Target, acetylglutamate kinase from Bacteroidota (possibly one domain of it): MHLIYSFEKAGVLEDATDDNSVIRNINPLIYRSLKERQKVFAGMIPKLDNAFEAIRSGVSKVIIGKGEQLAELITGTAGTTITDAA
Starting nanobody (VHH), numbered sequentially along the chain: QVQLVESGGGLVQAGGSLRLSCAASGFTSSVWRMEWYRQAPGKEREGGSFSSSPGHGTRYADSVKGRFTISRDNAKNTVYLQMNSLKPEDTAVYYCNVLERDSNGYLEFYWGQGTQVTVSA

Predicted complex (target, then binder):
Amino acid sequence: MHLIYSFEKAGVLEDATDDNSVIRNINPLIYRSLKERQKVFAGMIPKLDNAFEAIRSGVSKVIIGKGEQLAELITGTAGTTITDAA
Amino acid sequence: QVQLVESGGGLVQAGGSLRLSCAASGFTSSVWRMEWYRQAPGKEREGGSFSSSPGHGTRYADSVKGRFTISRDNAKNTVYLQMNSLKPEDTAVYYCNVLERDSNGYLEFYWGQGTQVTVSA
């Protein structure tokens, strides 16, 4: 099962001040690194926490991106994909 | 196509020094960031040795501040980790990580296979 989380940015930004810094894939190791850098957009942490909670509950992956890109989020051509994969 | 080659690991006595290298090749666009991570036996991989992206400085984990120094040769897409005053607690596999912008404009993480550093008492 896949979940799509609508967000105001095109995905998870590596640098909150750079809208072009959308990360393609995030796993738990990358997420921990992003939190340590303290450059993640403040509203992103709860969404990432919820995404990993869903993964732990049996969801295959979570896709985060702009609602206006829904078709691209569904096909995997836009947004950030969250998985438990290494 | 993307390749990361770590080197410079080995066995060293406590108080000694090592210099690690990570050469990156096969990238078709600009490298956003190059970093070192390490994983001690039975522990999770930890980051924080170095980050170099536009407008961002160098960052070190508290456990290595003052002892480790990161440098980068952008012409060769190579990052170095100078490790001084090594302690047994620094024993780990050290991984190079590269963040690169792909052809669709997204940032992607690539990992090397790691190089072993062992510090004996």

All structures and binding effects described here were computed, not measured; however plausible they look, they remain predictions.

### Mutant 1: S29G

S29 sat in CDR1 of the nanobody, and its side chain made no steady contact with the target. The replacement removed that small polar side chain and left a glycine, in an otherwise unchanged starting design.

Computed binding was essentially unchanged, so the working design stayed as it was. G29 touched nothing on the target either. Two CDR3 residues picked up small extra contacts, L107 against the target's V22 and E108 against its N25, but these did not shift the prediction. The likely reason is simple: a short side chain that faces no partner has little to lose.

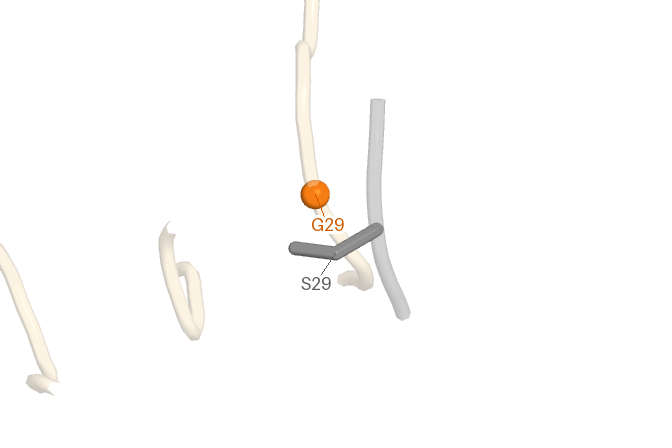
Close-up of S29G, with the old side chain in gray and the new one in orange; the target would be blue, but none of its residues is close enough to be drawn. These views use one predicted model apiece and draw its polar contacts as dashes; the text follows the consensus of the predictions, so the two can differ.

### Mutant 2: Y106N and L107Y

Both replacements fell in CDR3. In the working design, Y106 packed against the target's V22, R24, A78 and G79 and hydrogen-bonded to the backbone of G79. Its neighbor L107 packed against E14, S21 and I23, while its backbone paired with the backbones of V22 and R24. The mutant put a small amide at 106 and moved the aromatic ring one position along, to 107.

Predicted affinity was about the same, and the working design was kept. The similar ranking hid a different binding pose, however. N106 now lay against the target's Y5, and Y107 packed against I4 and L70, with a backbone pairing to I4. Because the nanobody had settled elsewhere, this result says little about whether N could replace Y106 at the original site.

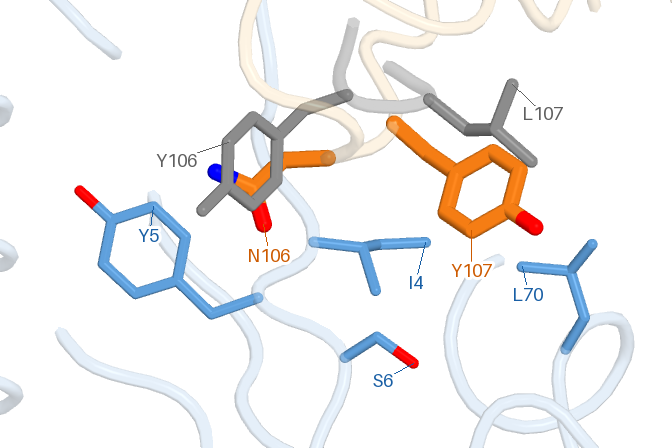
Close-up of Y106N and L107Y, with the old binder laid onto the new pose and target residues I4, Y5, S6 and L70 drawn.

### Mutant 3: L99P and Y106D

L99, in CDR3, packed against the target's E14. Y106 again had its contacts with V22, R24, A78 and G79, including the hydrogen bond to the G79 backbone. Here L99 became proline, and Y106 became a short, negatively charged aspartate.

The mutant was expected to be a far weaker binder, and neither replacement was carried forward. The model gave no reliable placement for the altered side chains, so no new contacts can be described. One plausible factor is that D106 lacked the aromatic ring that had covered V22 and A78; a negative charge near R24 evidently did not make up for whatever was lost. Since L99P came along with it, the damage cannot be assigned to either change.

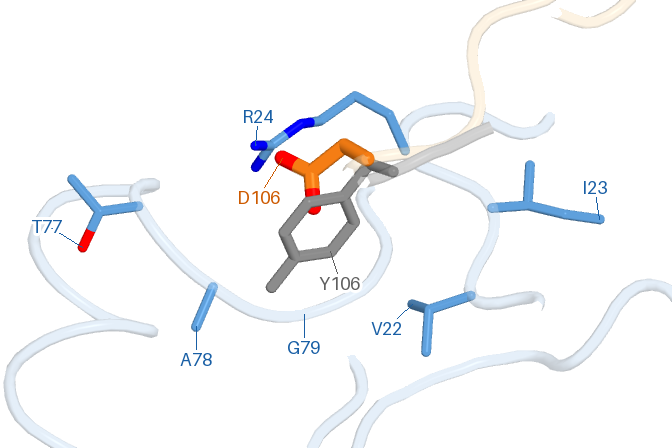
Close-up of Y106D, with the variant laid onto the earlier design's pose and target residues V22, I23, R24, T77, A78 and G79 drawn.

### Mutant 4: L99P, R101K and E108N

All three replacements were in CDR3. L99 packed against the target's E14, R101 hydrogen-bonded to the backbone of N20, and E108 packed against R24 while hydrogen-bonding to N25. The mutant introduced proline at 99, exchanged one positive side chain for another at 101, and swapped the acid at 108 for a neutral amide.

Computed binding went down, and the working design remained the starting one. Again the modelled pose was too uncertain to read contacts from. A reasonable inference is that N108, having no charge, suited the positively charged R24 less well than an acid did. The three changes were never separated, though, so that is only one candidate.

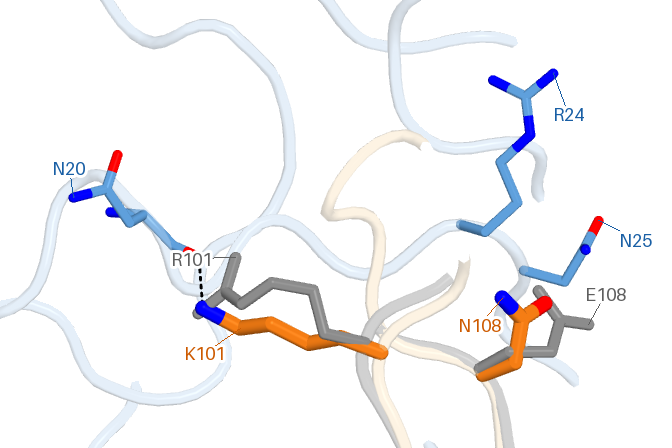
Close-up of R101K and E108N, with target residues N20, R24 and N25 drawn.

### Mutant 5: G48V, P54S and E108D

G48 in the framework and P54 in CDR2 had no steady contact with the target. E108 in CDR3 packed against R24 and hydrogen-bonded to N25. The replacements added a small hydrophobic side chain at 48, exchanged proline for serine at 54, and shortened the acid at 108 while keeping its negative charge.

Predicted affinity was higher, and all three replacements entered the working design. D108 kept both of its predecessor's contacts, while V48 and S54 still touched nothing. Other parts of the nanobody shifted: E44 packed against R32, the G47 backbone hydrogen-bonded to E36, and F50 packed against R37, although Y37 lost its hydrogen bond to S33. Keeping a negative charge beside R24 makes chemical sense, but the contacts do not show which of the three changes brought the gain.

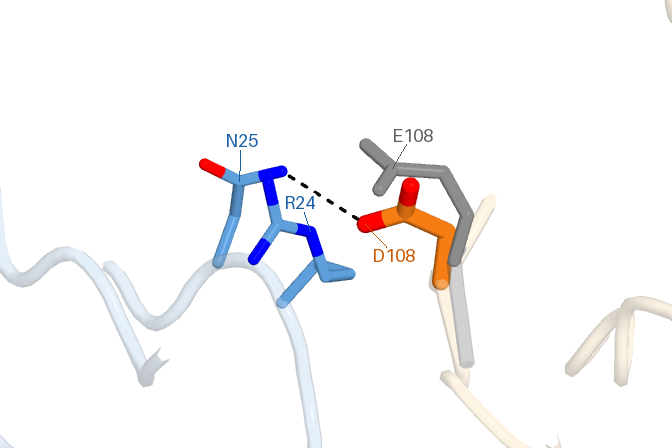
Close-up of E108D, with target residues R24 and N25 drawn.

### Mutant 6: S103Y and D108T

S103, in CDR3, made no steady contact with the target. D108, just introduced, packed against R24 and hydrogen-bonded to N25. The mutant placed a large aromatic side chain at 103 and a neutral, polar threonine at 108.

This combination was expected to bind much more weakly, and the working design did not change. No dependable pose emerged, so the fate of the new side chains is unknown. T108 could not offer R24 the negative charge that D108 did, which probably counted against it. The bulky Y103 may have contributed as well, and the pair does not reveal how much.

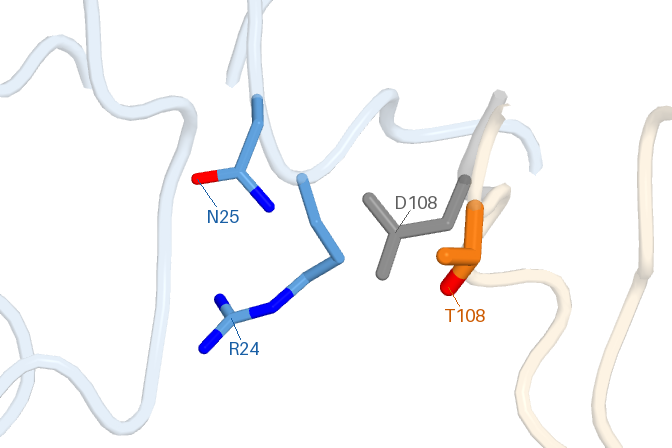
Close-up of D108T, with the variant laid onto the earlier design's pose and target residues R24 and N25 drawn.

### Mutant 7: F50I

F50, in CDR2, lay against the target's helix and the residue just beyond it, packing on E36, R37, V40 and F41. The single replacement kept a hydrophobic side chain but gave up the aromatic ring.

Computed binding was lower, and F50 was retained. I50 held on to R37 but no longer packed against E36, V40 or F41. Nearby, S52 lost its contact with F41, and R59 lost its contacts with V40 and F41. Y37 regained a hydrogen bond to S33, and Y106 one to the G79 backbone along with packing on G79, yet the prediction still fell. Isoleucine is probably too small to cover the same patch as phenylalanine.

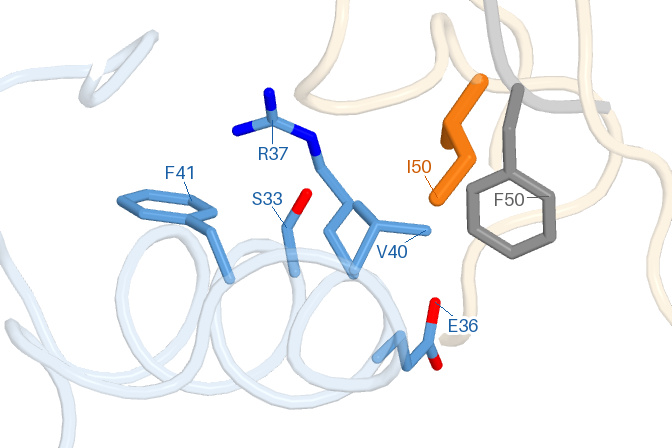
Close-up of F50I, with target residues S33, E36, R37, V40 and F41 drawn.

### Mutant 8: V48G and D108T

V48, in the framework, made no steady target contact; D108 packed against R24 and hydrogen-bonded to N25. The first replacement restored the starting glycine at 48, and the second again put threonine at 108.

Predicted affinity was lower than that of the working design, which was kept. G48 touched nothing, and T108 had only a marginal contact with R24 and none with N25. Farther away, the G47 backbone lost its hydrogen bond to E36, and F50 lost its packing on V40 and F41, while Y37 gained contact with L29. Losing the negative charge opposite R24 is a likely part of the cost. The return to G48 may also have mattered, and the two were not separated.

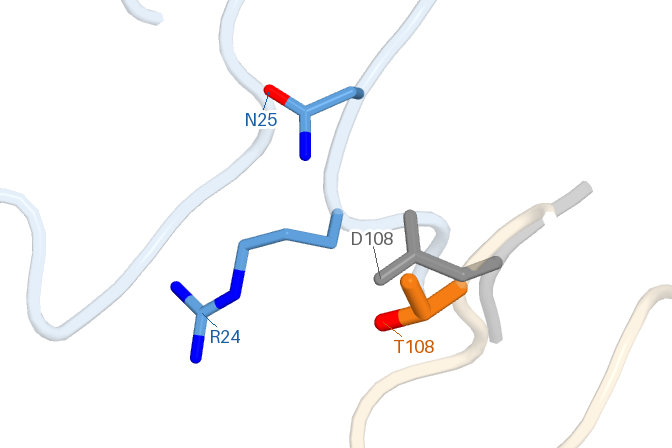
Close-up of D108T, with target residues R24 and N25 drawn.

### Mutant 9: F50D

The same CDR2 phenylalanine, packed on the target's E36, R37, V40 and F41, was replaced by aspartate, which is small, polar and negatively charged.

The mutant was expected to be a weaker binder, so F50 stayed. D50 did form a salt bridge with R37, but its packing on the rest of the patch was gone. R33 no longer packed against E14, the S51 backbone lost its hydrogen bond to R37, and S52 lost F41. Apparently one favorable charge pair could not replace the broad contact made by an aromatic ring, particularly with V40 and F41 close by.

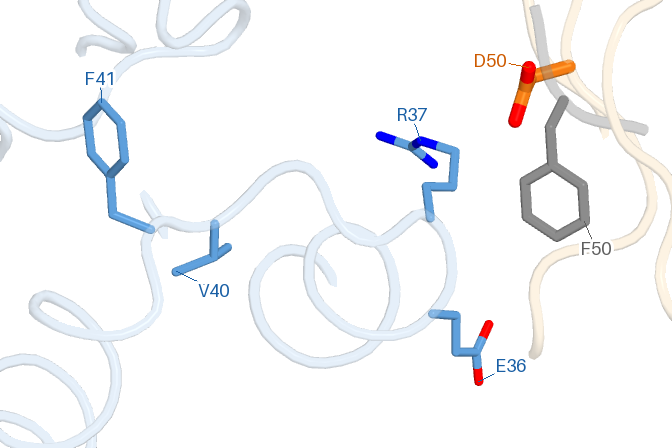
Close-up of F50D, with target residues E36, R37, V40 and F41 drawn.

### Mutant 10: F50T, R101Q and D108Y

F50 packed against E36, R37, V40 and F41. In CDR3, R101 formed a salt bridge with the target's D18, and D108 packed against R24 and hydrogen-bonded to N25. The mutant shortened the side chain at 50, neutralized the positive charge at 101, and exchanged the acid at 108 for a tyrosine.

Computed binding fell sharply, and none of the three was kept. The new side chains could not be placed with confidence. Neither Q101 nor Y108 carried a charge to match D18 or R24, and T50 had no aromatic bulk, so each change gave up something useful. Their individual shares cannot be told apart.

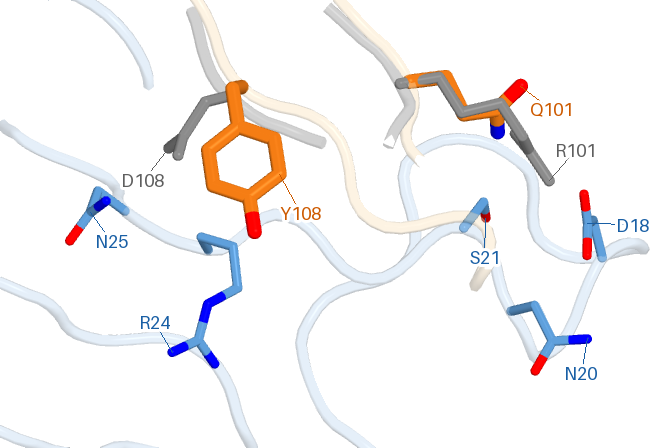
Close-up of R101Q and D108Y, with the variant laid onto the earlier design's pose and target residues D18, N20, S21, R24 and N25 drawn.

### Mutant 11: G47R and S53K

G47, in the framework, contacted the target through its backbone, which hydrogen-bonded to E36. S53, in CDR2, hydrogen-bonded to E14. Both were replaced by long, positively charged side chains.

A much weaker binder was predicted, and the working design was unchanged. R47 came close to the target's R37, a like-charge pairing, and K53 made no steady contact. R33 lost its packing on E14, Y37 its packing on S33, and F50 its packing on R37. Y37 did gain a hydrogen bond to S33, and Y106 renewed its contacts with G79. Repulsion between R47 and R37 is a sensible partial explanation, though the loss of S53 could have played a role too.

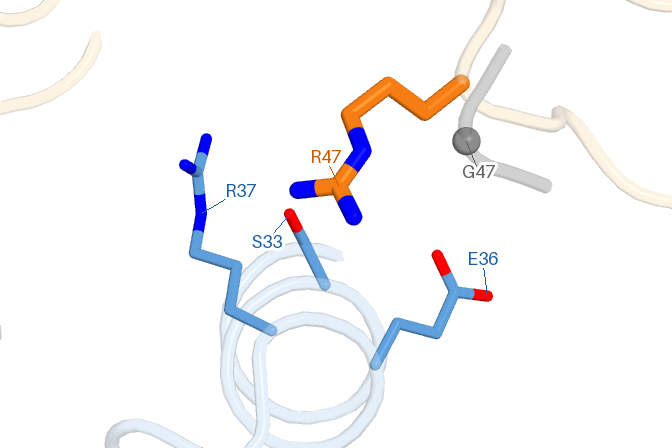
Close-up of G47R, with target residues S33, E36 and R37 drawn.

### Mutant 12: S29G, S51I and L99V

S29 in CDR1 touched nothing on the target. S51 in CDR2 contributed a backbone hydrogen bond to R37, and L99 in CDR3 packed against E14. The mutant combined glycine at 29, a bulky hydrophobic side chain at 51, and a slightly smaller one at 99.

Predicted affinity was far lower, and all three replacements were left out. There was no trustworthy pose to show what had changed. S29G had made no real difference by itself in the starting design, which draws attention to the other two. The extra bulk of I51 might have disturbed the close approach of its backbone to R37, but this mutant alone does not establish that.

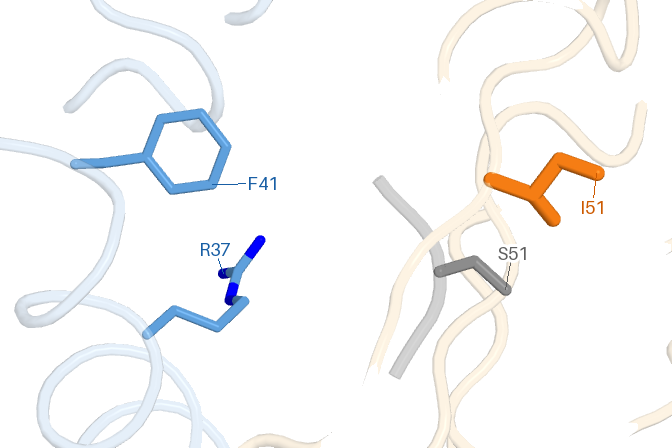
Close-up of S51I, with target residues R37 and F41 drawn.

### Mutant 13: Y106K

In the working design of this stage, Y106 packed against the target's R24 and A78. The only replacement exchanged its aromatic ring for lysine's long, flexible, positively charged chain.

Computed binding dropped steeply, and Y106 was kept. The model offered no confident view of K106. This time the effect belonged to a single change: lysine brought no aromatic surface, and it placed a positive charge in the neighborhood of R24, which is also positive. Either feature would be expected to hurt.

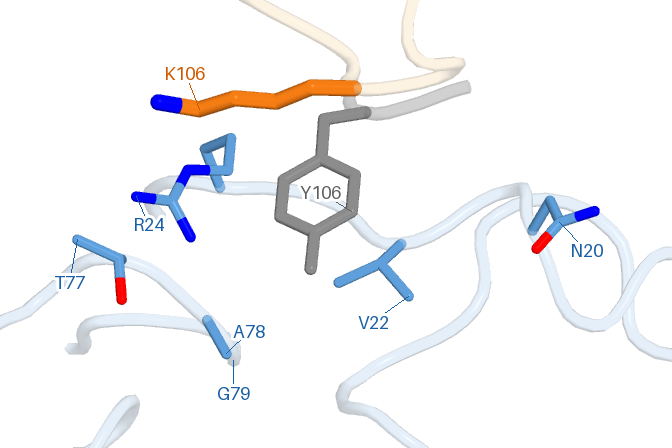
Close-up of Y106K, with the variant laid onto the earlier design's pose and target residues N20, V22, R24, T77, A78 and G79 drawn.

### Mutant 14: S29G and N104S

Neither S29 in CDR1 nor N104 in CDR3 made a steady contact with the target. The replacements took away the side chain at 29 and shortened the one at 104.

The mutant was predicted to bind more strongly, and both replacements were carried forward. G29 still had no partner, and S104 made only a slight contact with R24. Clearer differences appeared at neighbors in CDR3: R101 now packed against N20, and Y106 hydrogen-bonded to the G79 backbone and packed against G79. The smaller S104 may have let the loop settle better. S29G had been neutral alone in the starting design, which hints at N104S as the source, but it was not tested separately here.

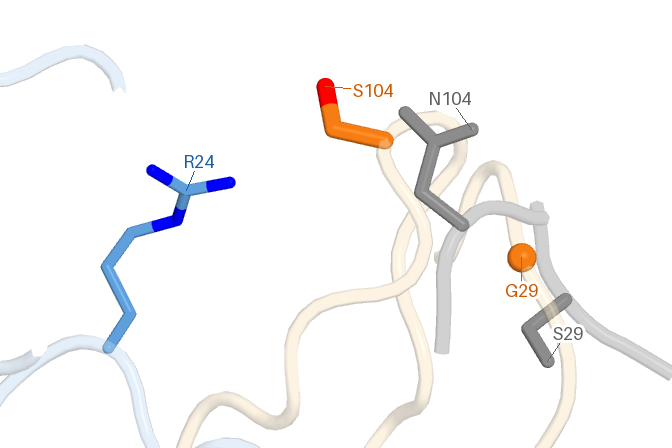
Close-up of S29G and N104S, with target residue R24 drawn.

### Mutant 15: F50T and D102Q

F50 packed against E36, R37, V40 and F41, and D102 in CDR3 formed a salt bridge with the target's R24. Threonine replaced the aromatic ring, and glutamine replaced the acid with a neutral side chain.

Computed binding went down by a large margin, and the working design was retained. The pose shifted. T50 reached only F41, and Q102 made no steady contact. E35 packed against R37 but also came near E14, which has the same charge; R33 lost its packing on R37, Y37 on S33, and E44 on R32. The lost ring and the lost charge are both credible causes, and they cannot be separated here.

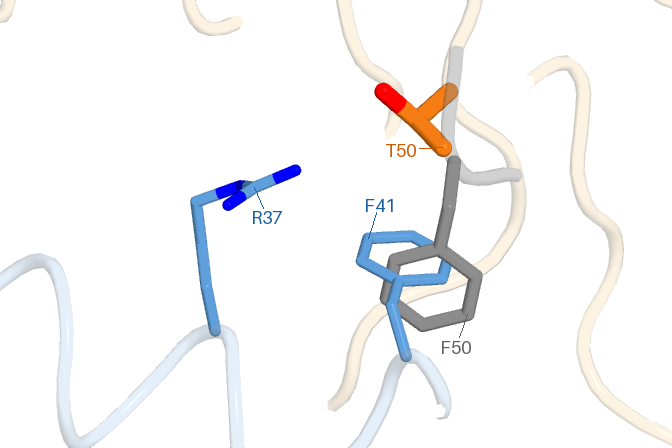
Close-up of F50T, with the old binder laid onto the new pose and target residues R37 and F41 drawn.

### Mutant 16: S52I and D102L

S52, in CDR2, packed lightly against the target's F41, while D102 held its salt bridge with R24. The mutant put hydrophobic side chains at both positions.

It was expected to be a far weaker binder, and neither change was adopted. The new contacts could not be resolved. Leucine cannot form a salt bridge, so R24 would have lost a charged partner, as it did with Q102. What I52 contributed, for better or worse, remains unclear.

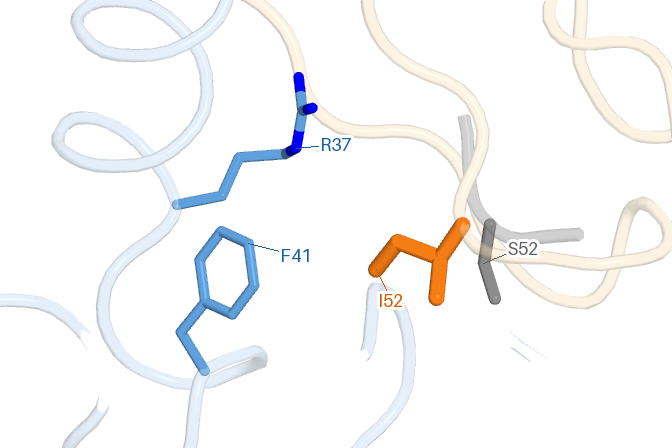
Close-up of S52I, with target residues R37 and F41 drawn.

### Mutant 17: Y106P

With S29G and N104S in place, Y106 once more packed against V22, R24, A78 and G79 and hydrogen-bonded to the G79 backbone. Proline, the lone replacement, is compact and rigid.

Predicted affinity collapsed, and the tyrosine remained. No reliable contacts were modelled for P106. Proline has neither an aromatic ring nor a side chain able to hydrogen-bond, so it could not have reproduced what Y106 did.

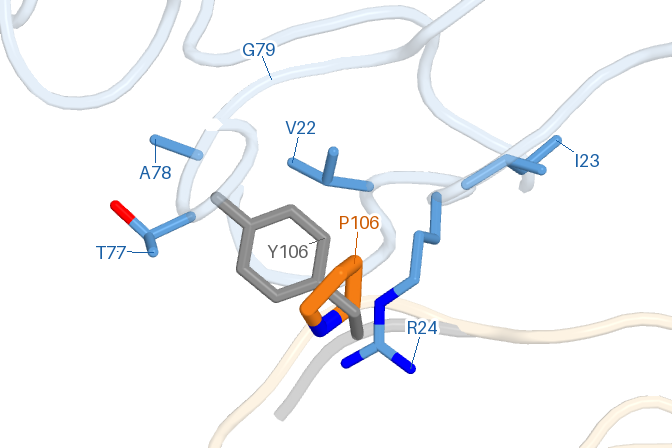
Close-up of Y106P, with target residues V22, I23, R24, T77, A78 and G79 drawn.

### Mutant 18: R101L

R101 made three kinds of contact from CDR3: a salt bridge with the target's D18, a hydrogen bond to the backbone of N20, and packing against N20. Leucine, the only change, is hydrophobic and uncharged.

Computed binding was very much lower, and R101 was kept. The placement of L101 was too uncertain to interpret. Still, leucine can neither pair with the charge on D18 nor hydrogen-bond through its side chain, which is probably enough to explain much of the loss.

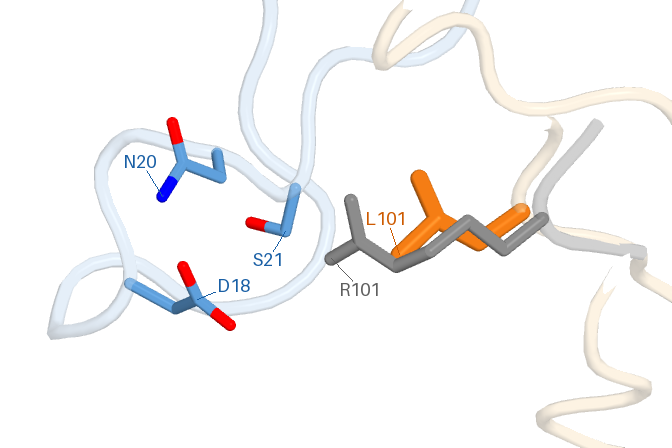
Close-up of R101L, with the variant laid onto the earlier design's pose and target residues D18, N20 and S21 drawn.

### Mutant 19: L99V

L99, in CDR3, still packed against the target's E14. The single replacement trimmed it to valine, also hydrophobic but smaller.

Predicted affinity was higher, and V99 joined the working design. V99 itself made no steady contact with the target. Elsewhere, E35 packed against R37, Y37 hydrogen-bonded to the backbone of S33, and G105 gained a backbone pairing with S21, while R101 lost its packing on N20. A hydrophobic side chain beside the charged E14 was perhaps worth little, so trimming it cost little; the contacts do not fully explain why binding should improve.

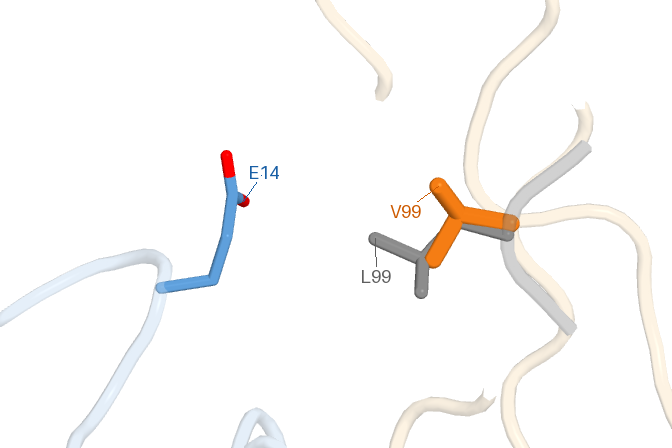
Close-up of L99V, with target residue E14 drawn.

### The final design

Mutant 19 was the best design overall, and its computed binding was far better than that of the starting nanobody. It carried six replacements: S29G, G48V, P54S, L99V, N104S and E108D.

Final nanobody: QVQLVESGGGLVQAGGSLRLSCAASGFTGSVWRMEWYRQAPGKEREGVSFSSSSGHGTRYADSVKGRFTISRDNAKNTVYLQMNSLKPEDTAVYYCNVVERDSSGYLDFYWGQGTQVTVSA

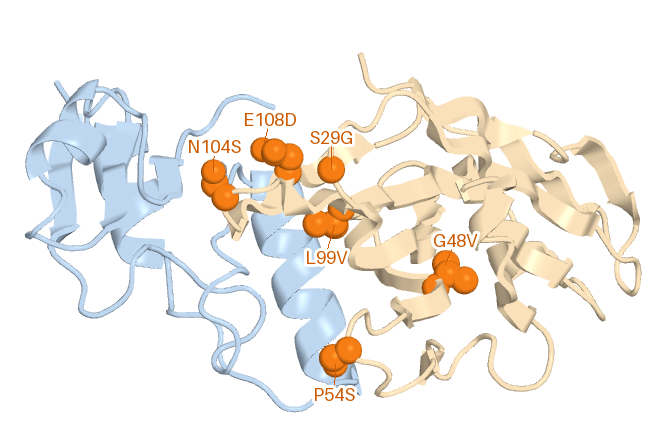
The whole final complex, with the target in pale blue, the binder in pale orange, and the side chains that differ from the start shown as orange spheres.

### What this target wants from a binder

The predictions favor a nanobody that meets two neighboring surfaces: the loop from E14 to N25, with A78 and G79 beside it, and the helix carrying R32 to V40, with F41 just beyond.

On the loop, position 106 favors tyrosine. K and P each failed badly alone, D failed in company, and N matched the working design only in a different pose. Position 101 favors arginine, which can meet D18 and the N20 backbone; leucine alone was very costly, and K and Q fared poorly in combinations. R24 appears to want negative charge. Aspartate at 108 suited it, and the neutral replacements N, T and Y all came in weaker mutants, as did Q and L at 102. Those changes always had companions, so this lesson is well supported but not isolated.

On the helix, position 50 favors phenylalanine, whose ring spans E36, R37, V40 and F41. Isoleucine and aspartate were each weaker alone, so neither greasiness without the ring nor a salt bridge to R37 was enough. At 47 and 51 the contacts run through the nanobody's backbone, and the predictions favor the small G and S already there; R47 and I51 both appeared in much weaker mutants, though not alone. Added positive charge near R37 looks risky, while E35 offers it a matching partner.

Positions with little or no direct contact still mattered. Small changes at 99 and 104 accompanied gains, although V99 also appeared in a poor combination and S104 was never tested alone. Overall, the predictions favor keeping Y106, R101 and F50, keeping acids facing R24, and making modest adjustments around them.